# Shaping a minibinder against ferrous iron transport protein A

The target was ferrous iron transport protein A, a small bacterial protein associated with iron uptake. Its site comprised exposed beta strands, a leucine-bearing loop and flanking helices. The binder had 91 residues.

Target sequence: MSRYRYFPLISAPPERKLRIVEVLGGHGLRKRLFDLGFHKGDEIILDARGLLRGPILVRSVSSDTVVAIGRGIAQKIMVEIISDEE

Starting binder: SEEIKEEIKKKLRKELEELEKELKELEKNPDLDKILKIIKKIAAIEGFVAKYLIPGYKGEDDDGVDVKMNERNLIELAKKRIERLKKALSQ

Here is the predicted structure of the unmutated complex.
Amino acid sequence: MSRYRYFPLISAPPERKLRIVEVLGGHGLRKRLFDLGFHKGDEIILDARGLLRGPILVRSVSSDTVVAIGRGIAQKIMVEIISDEE
Amino acid sequence: SEEIKEEIKKKLRKELEELEKELKELEKNPDLDKILKIIKKIAAIEGFVAKYLIPGYKGEDDDGVDVKMNERNLIELAKKRIERLKKALSQ
């Protein structure tokens, strides 16, 4: 297990399967993300990051739901890359 | 060099028109994966424009984030970004 494979969602490569490993911030932020379908342990795919000054488009693997995440909040969502065999 | 940039702008404007045409068809028969692919193409064009053609080009600030997106919302986002690009490439 590498100690440096966790990184913020804002920095994640697109079209890679990711797992949410931690949400930095208070209970209110975690609850809001939970209500949007994002919890620790969830598998997500970053669909689009490159819209200039635009939202981060993220899809849940399990629910096929797309959510637009603000860039500031995307810095608080820590993820890891999941290999294709996992 | 200015003539080369203008030819590139013309080609990008044509590509944006084709994407717009695709979006109009997707309004009739939505397909989430196709819509997301178009948004990825728009993002690539925005990046190219900002880096090589129009230094300082910026997309639109979007303060309405942290929401679930349906096909309709995504099409509206794409159309807005295309319109902004077309305007910038026509100046």
């Amino acid at each position: 297990m590498s100690r440096y494979r966790y990184f913020p969602l804002i920095s994640a490569p697109p079209e890679r399967k990711l797992r949410i490993v931690e949400v930095l911030g208070g209970h209110g932020l975690r609850k809001r993300l939970f209500d949007l379908g994002f919890h620790k342990g969830d598998e997500i795919i970053l669909d689009a990051r490159g819209l200039l000054r635009g939202p981060i488009l993220v899809r849940s693997v399990s629910s096929d739901t797309v959510v637009a995440i603000g860039r500031g909040i995307a810095q608080k969502i820590m993820v890891e890359i999941i290999s294709d065999e996992e | 060099s200015e003539e080369i940039k203008e030819e590139i702008k013309k080609k990008l404007r044509k590509e944006l028109e084709e994407l717009e045409k695709e979006l109009k068809e997707l309004e009739k028969n939505p397909d989430l994966d196709k819509i997301l692919k178009i948004i990825k193409k728009i993002a690539a064009i925005e990046g190219f424009v900002a880096k090589y053609l129009i230094p300082g080009y910026k997309g639109e600030d979007d303060d309405g984030v942290d929401v679930k997106m349906n096909e309709r919302n995504l099409i509206e986002l794409a159309k807005k970004r295309i319109e902004r690009l077309k305007k910038a490439l026509s100046q």

All structures and outcomes here came from a predictive model, and real binding may differ. Each design was built from, and compared with, the best so far, the incumbent. Substitutions were always in the binder.

## Threonine in place of Lys68

We began on the binder's strand, where Lys68 rested against the target's Leu36 and Thr65. Predicted affinity decreased, and the model found no reliable placement for the binder. Threonine may have been too short to cover that surface.

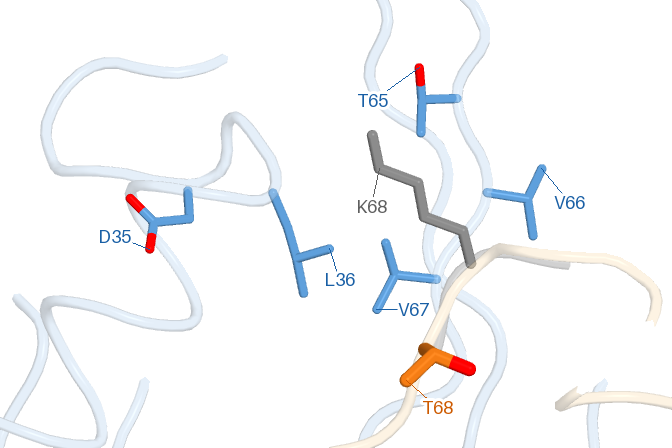
Threonine in place of Lys68 near target Leu36 and Thr65, with the old side chain gray, the new one orange and target residues blue. Only one of the repeated predictions is pictured each time, with dashes for its possible hydrogen bonds; only those that persist from model to model count as bonds in the text.

## Lysine in place of Ala43

Ala43, in the second helix, sat against the target's Gly50 and Leu51. This substitution was predicted to be severely damaging. No dependable complex emerged, plausibly because the loop left little room for a long, charged side chain.

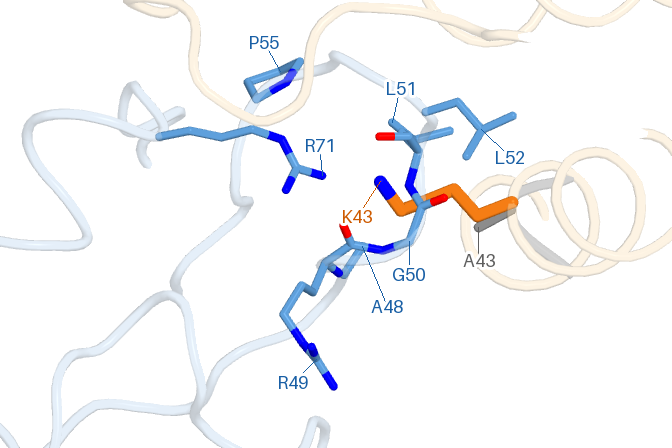
Lysine in place of Ala43, overlaid on the earlier pose, beside target Gly50 and Leu51.

## Asparagine in place of Lys40, serine in place of Glu46

On the same helix, Lys40 formed a salt bridge with target Glu15 and touched Asp47. Glu46 lay against target Leu51 and Leu52, hydrogen bonding to the latter's backbone. Together, the substitutions were predicted to impair binding. The pose became uncertain; either shorter side chain might have fallen short of its partners.

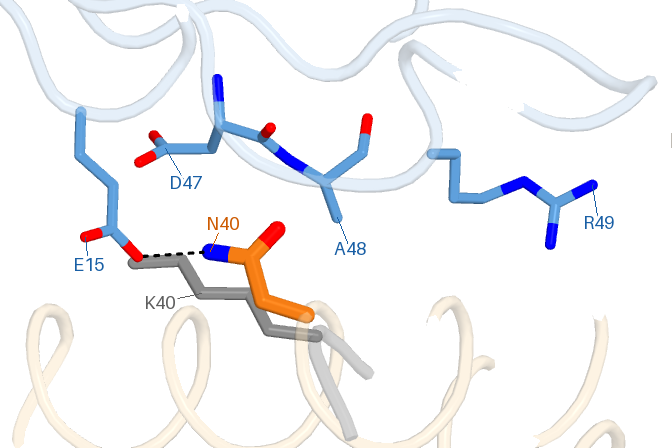
Asparagine in place of Lys40, near target Glu15 and Asp47.

## Aspartate in place of Leu36

The binder's Leu36, also in the second helix, leaned on target Asp47. The result was a large predicted loss, with no trustworthy pose. Setting one carboxylate beside another probably introduced repulsion while removing hydrophobic surface.

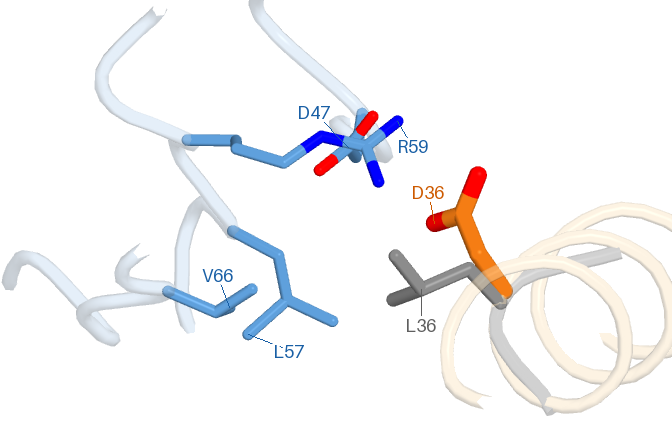
Aspartate in place of Leu36, overlaid on the earlier pose, near target Asp47 and Leu57.

## Alanine in place of Asp66

Asp66, in the binder's strand, paired through its backbone with target Ala68 and hydrogen bonded to the backbone of Gly70. Predicted affinity increased, giving a new incumbent. Ala66 made a backbone hydrogen bond to target Arg32, while binder Val65 paired with target Gly70. Removing the carboxylate perhaps let the main chain settle more favorably.

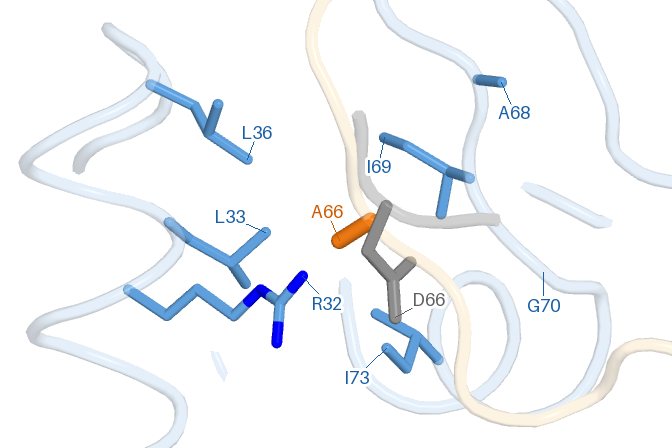
Alanine in place of Asp66, among target Arg32, Ala68 and Gly70.

## Glycine in place of Ala50, leucine in place of Asp62, alanine in place of Leu74

Helical Ala50 grazed target Leu52, and loop residue Asp62 brushed target Arg53, Gly54, Gly70 and Arg71. Leu74, in the third helix, met target Leu57. By the model, this design was far less likely to bind. It had no credible pose. Lost hydrophobic contact or a loosened helix could have contributed, but the substitutions were never separated.

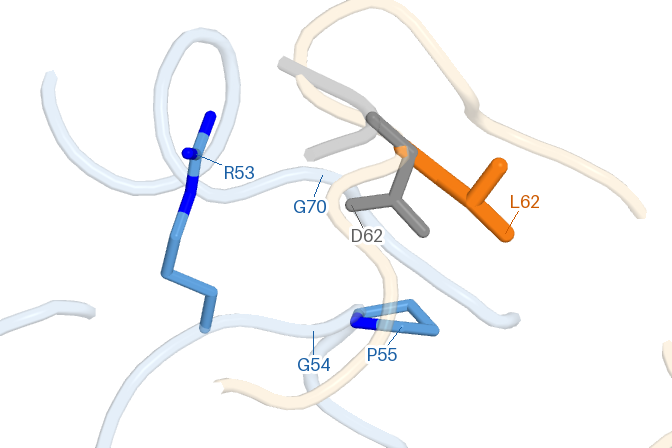
Leucine in place of Asp62, near target Arg53, Gly54 and Gly70.

## Methionine in place of both Ile39 and Val67

Ile39, in the second helix, touched target Leu51 and Leu57; the binder's Val67 paired with the backbone of target Ala68. The combination was predicted to be damaging. Met67 kept that pairing and added side-chain contact, but Met39 had no lasting partner, and the salt bridge to target Glu15 disappeared. Branched isoleucine may have fitted the leucines better.

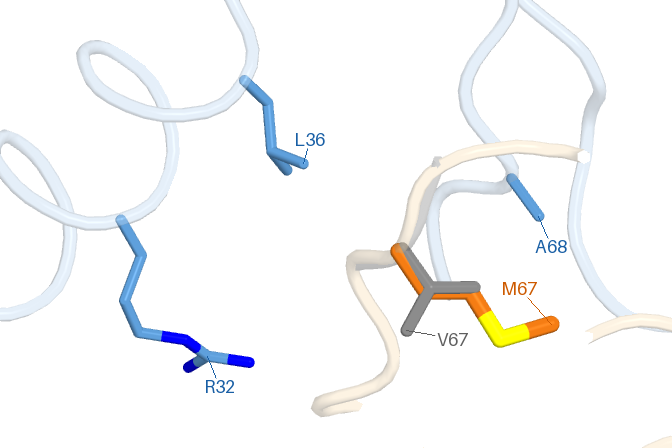
Methionine in place of Val67, near target Leu36 and Ala68.

## Arginine in place of Lys40, proline in place of Asp61

Lys40 bridged to target Glu15 and touched Ala48, while loop residue Asp61 formed a salt bridge with target Arg53. Here came a predicted gain, and both substitutions entered the incumbent. Arg40 kept its bridge and added a hydrogen bond to the backbone of target Asp47; Pro61 only skimmed Arg53. Arginine's extra hydrogen bond donors or a stiffer loop could have been responsible.

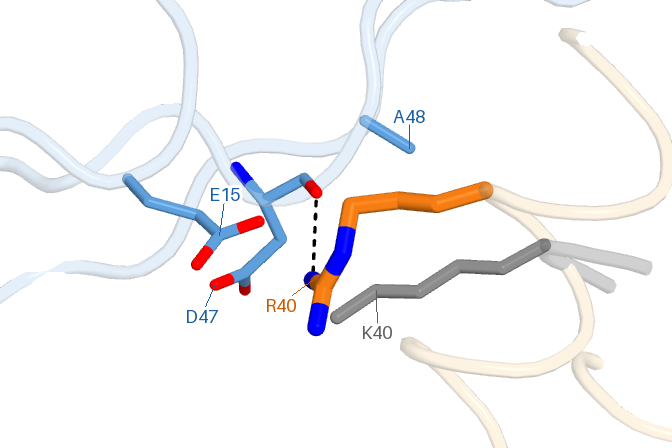
Arginine in place of Lys40, beside target Glu15, Asp47 and Ala48.

## Glutamine in place of Lys58

Lys58, in the binder's loop, lay against target Arg53. The substitution was predicted to be tolerated, with essentially no change, so the incumbent stayed. Gln58 kept the contact, removed a like charge and added a hydrogen bond, apparently too little to matter.

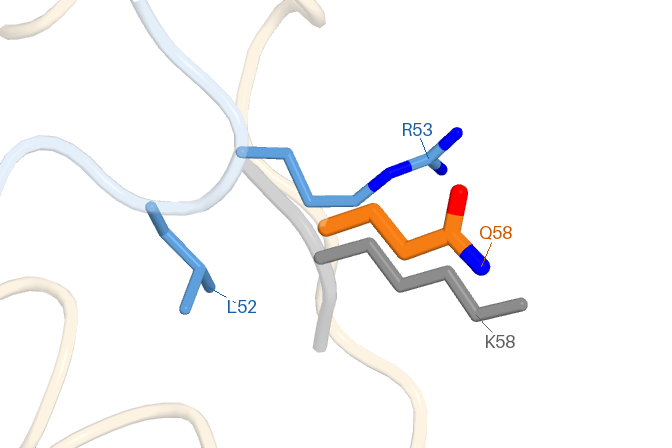
Glutamine in place of Lys58, next to target Leu52 and Arg53.

## Lysine in place of Leu36

The binder's Leu36 still rested on target Asp47. With lysine there, predicted affinity decreased. A salt bridge to Asp47 formed, but the new charge sat near target Arg59, which lost its bridge to binder Asp33. Binder Leu32 also left target Val66. Between opposite charges, a neutral side chain seemed to suit best.

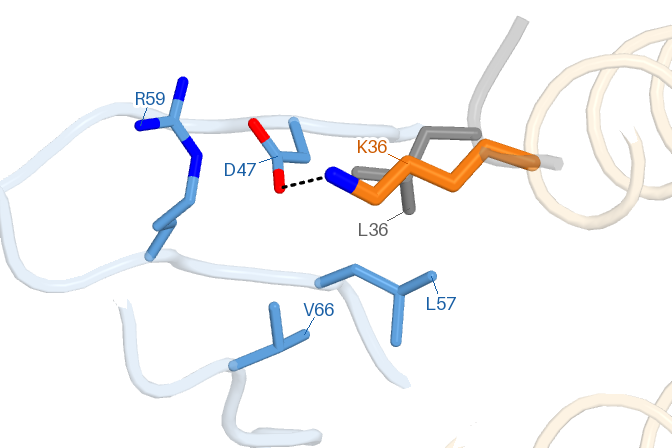
Lysine in place of Leu36, near target Asp47 and Arg59.

## Arginine in place of Met69

Just beyond the binder's strand, Met69 paired with the backbone of target Val66 and covered Val66, Val67 and Ala68. Arginine was predicted to impair binding. It kept the backbone bond but packed only against Ala68, and the second helix lost contacts with target Leu51. This nonpolar patch probably accommodated a charge poorly.

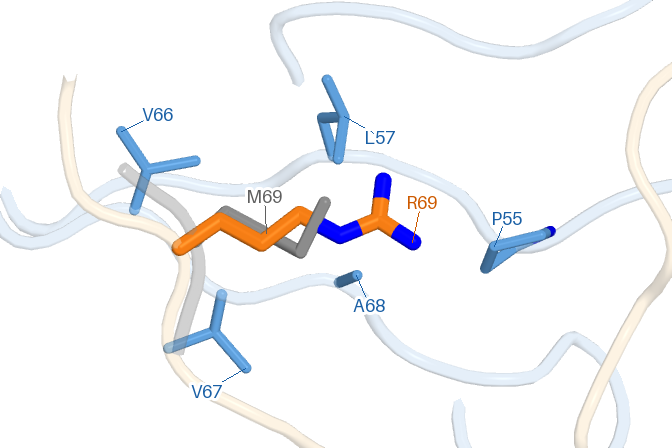
Arginine in place of Met69, beside target Val66, Val67 and Ala68.

## Glutamine in place of Arg81

From the third helix, Arg81 touched target Leu51 and hydrogen bonded to the backbone of Leu52. The model rated this design less likely to bind. Gln81 made no persistent contact, and despite gains elsewhere, binder Ile39, Glu46 and Tyr57 lost packing against those leucines. Arginine's reach likely helped hold the loop.

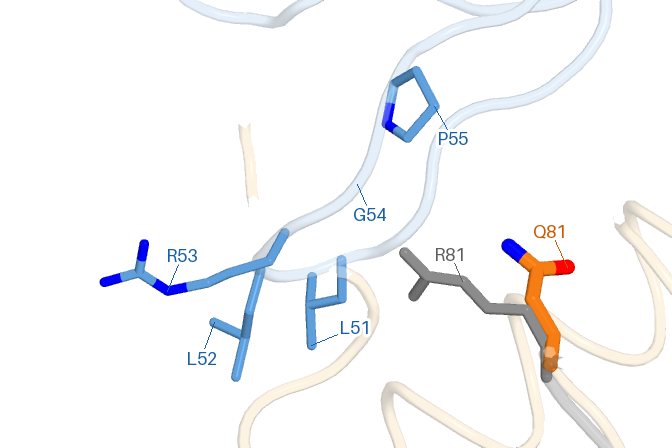
Glutamine in place of Arg81, near target Leu51 and Leu52.

## Glutamate in place of Ile42, methionine in place of both Lys68 and Leu77

Ile42, in the second helix, grazed target Leu51; Lys68 touched target Thr65; and Leu77, in the third helix, contacted target Leu51 and Leu57. Predicted affinity decreased sharply. Met68 added target Leu36, but Glu42 made no stable contact, and both Met77 and binder Ile39 lost Leu51. Disrupted packing around that leucine was a plausible cause, though no single substitution could be blamed.

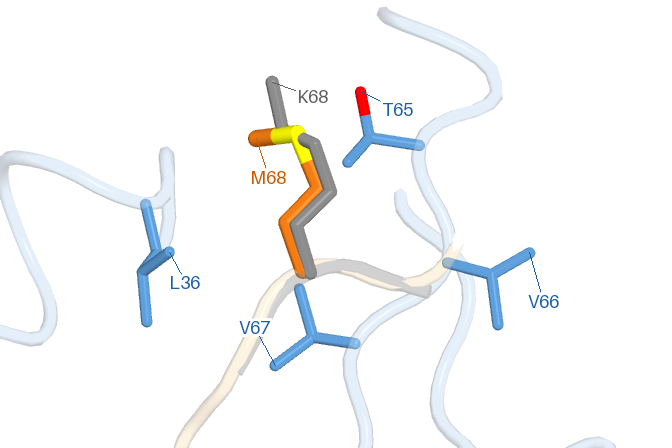
Methionine in place of Lys68, near target Leu36 and Thr65.

## Lysine in place of Val67

The binder's Val67 contributed a backbone pairing with target Ala68. Lysine was predicted to be advantageous and joined the incumbent. The same pairing remained and nothing new appeared, so the contacts left this result unexplained.

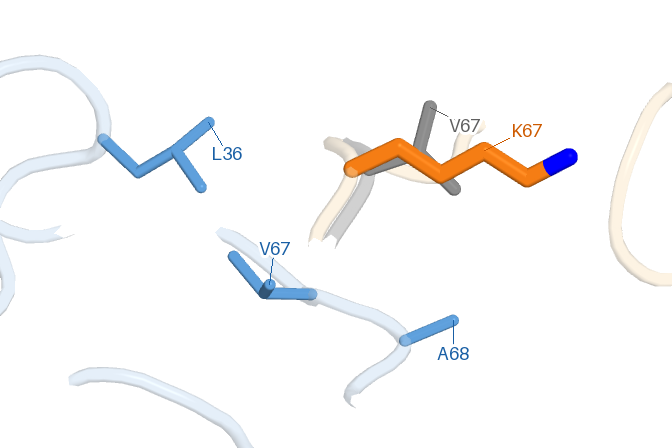
Lysine in place of Val67, near target Leu36 and Ala68.

## Glutamine in place of Lys58, serine in place of both Val65 and Asn70

All three lay in binder loops: Lys58 against target Arg53, Val65 paired with the backbone of target Gly70, and Asn70 without a regular partner. The trio was predicted to improve binding and was carried forward. Gln58 hydrogen bonded to Arg53, Ser65 kept its pairing, and Ser70 stayed unengaged. Binder Lys68 and Leu74 gained contacts with target Leu36 and Val66, respectively. Since glutamine alone had changed little earlier, one or both serines may have helped.

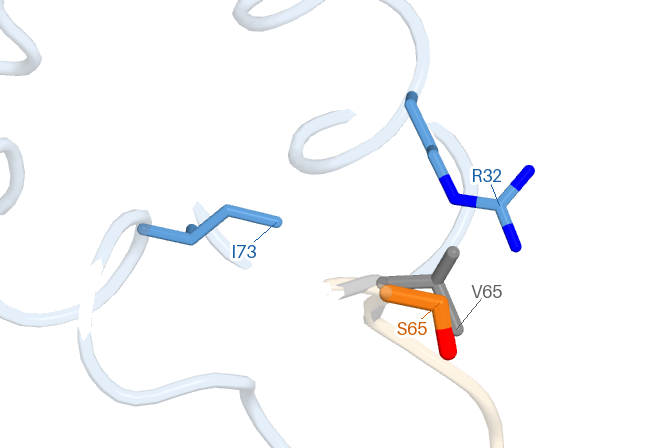
Serine in place of Val65, near target Arg32 and Ile73.

## Phenylalanine in place of Leu12, leucine in place of Ala43, isoleucine in place of Lys51

Leu12 and Lys51, in the first and second helices, had no consistent target contacts; Ala43 nestled against target Gly50 and Leu51. The outcome was a predicted loss. Phe12 stayed uninvolved and Ile51 reached target Leu51, but Leu43 shifted to target Ala48, Arg49 and Gly50, while binder Ile39 and Glu46 lost Leu51. As with lysine earlier, bulk at position 43 may have crowded the loop, although it was not tested alone here.

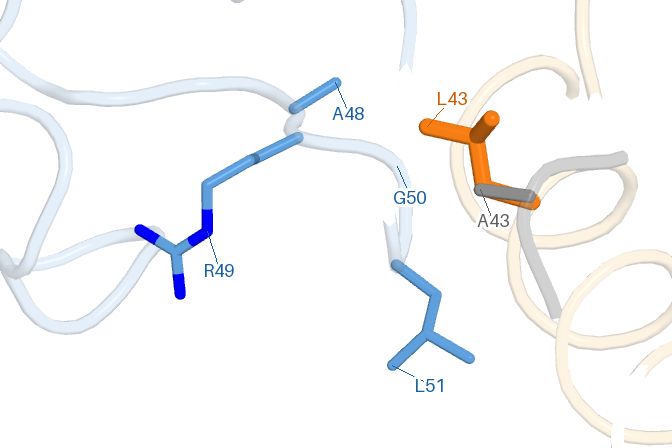
Leucine in place of Ala43, beside target Ala48, Arg49, Gly50 and Leu51.

## The resulting binder and what the target asked of it

The best design overall carried Arg40, Gln58, Pro61, Ser65, Ala66, Lys67 and Ser70. Its interface was confidently modelled, and its predicted binding far exceeded that of the starting design.

Final binder: SEEIKEEIKKKLRKELEELEKELKELEKNPDLDKILKIIRKIAAIEGFVAKYLIPGYQGEPDDGSAKKMSERNLIELAKKRIERLKKALSQ

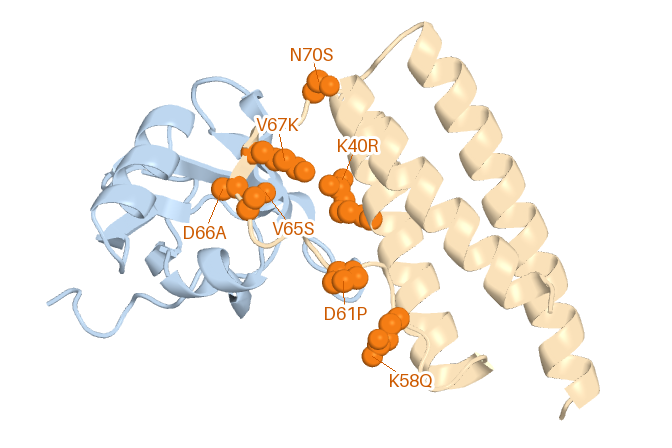
The whole final complex, with the target pale blue, the binder pale orange and side chains differing from the start as orange spheres.

The predictions favored a binder that enclosed the target's Leu51, Leu52 and Leu57, using hydrophobic Ile39, Leu74 and Leu77, a small Ala43, and long Glu46 and Arg81 to reach the loop's backbone. They also favored backbone pairing from binder positions 65, 67 and 69 to target Gly70, Ala68 and Val66, with alanine at 66, a long side chain at 68 and nonpolar methionine at 69.

At the charged edge, the model preferred binder Arg40 facing target Glu15, binder Asp33 facing target Arg59, and neutral leucine at 36. It disfavored either charge at 36, bulk at 43, arginine at 69 and shortening at 68 or 81. Above all, the predictions argued against loosening the hold on target Leu51, even in exchange for new contacts elsewhere.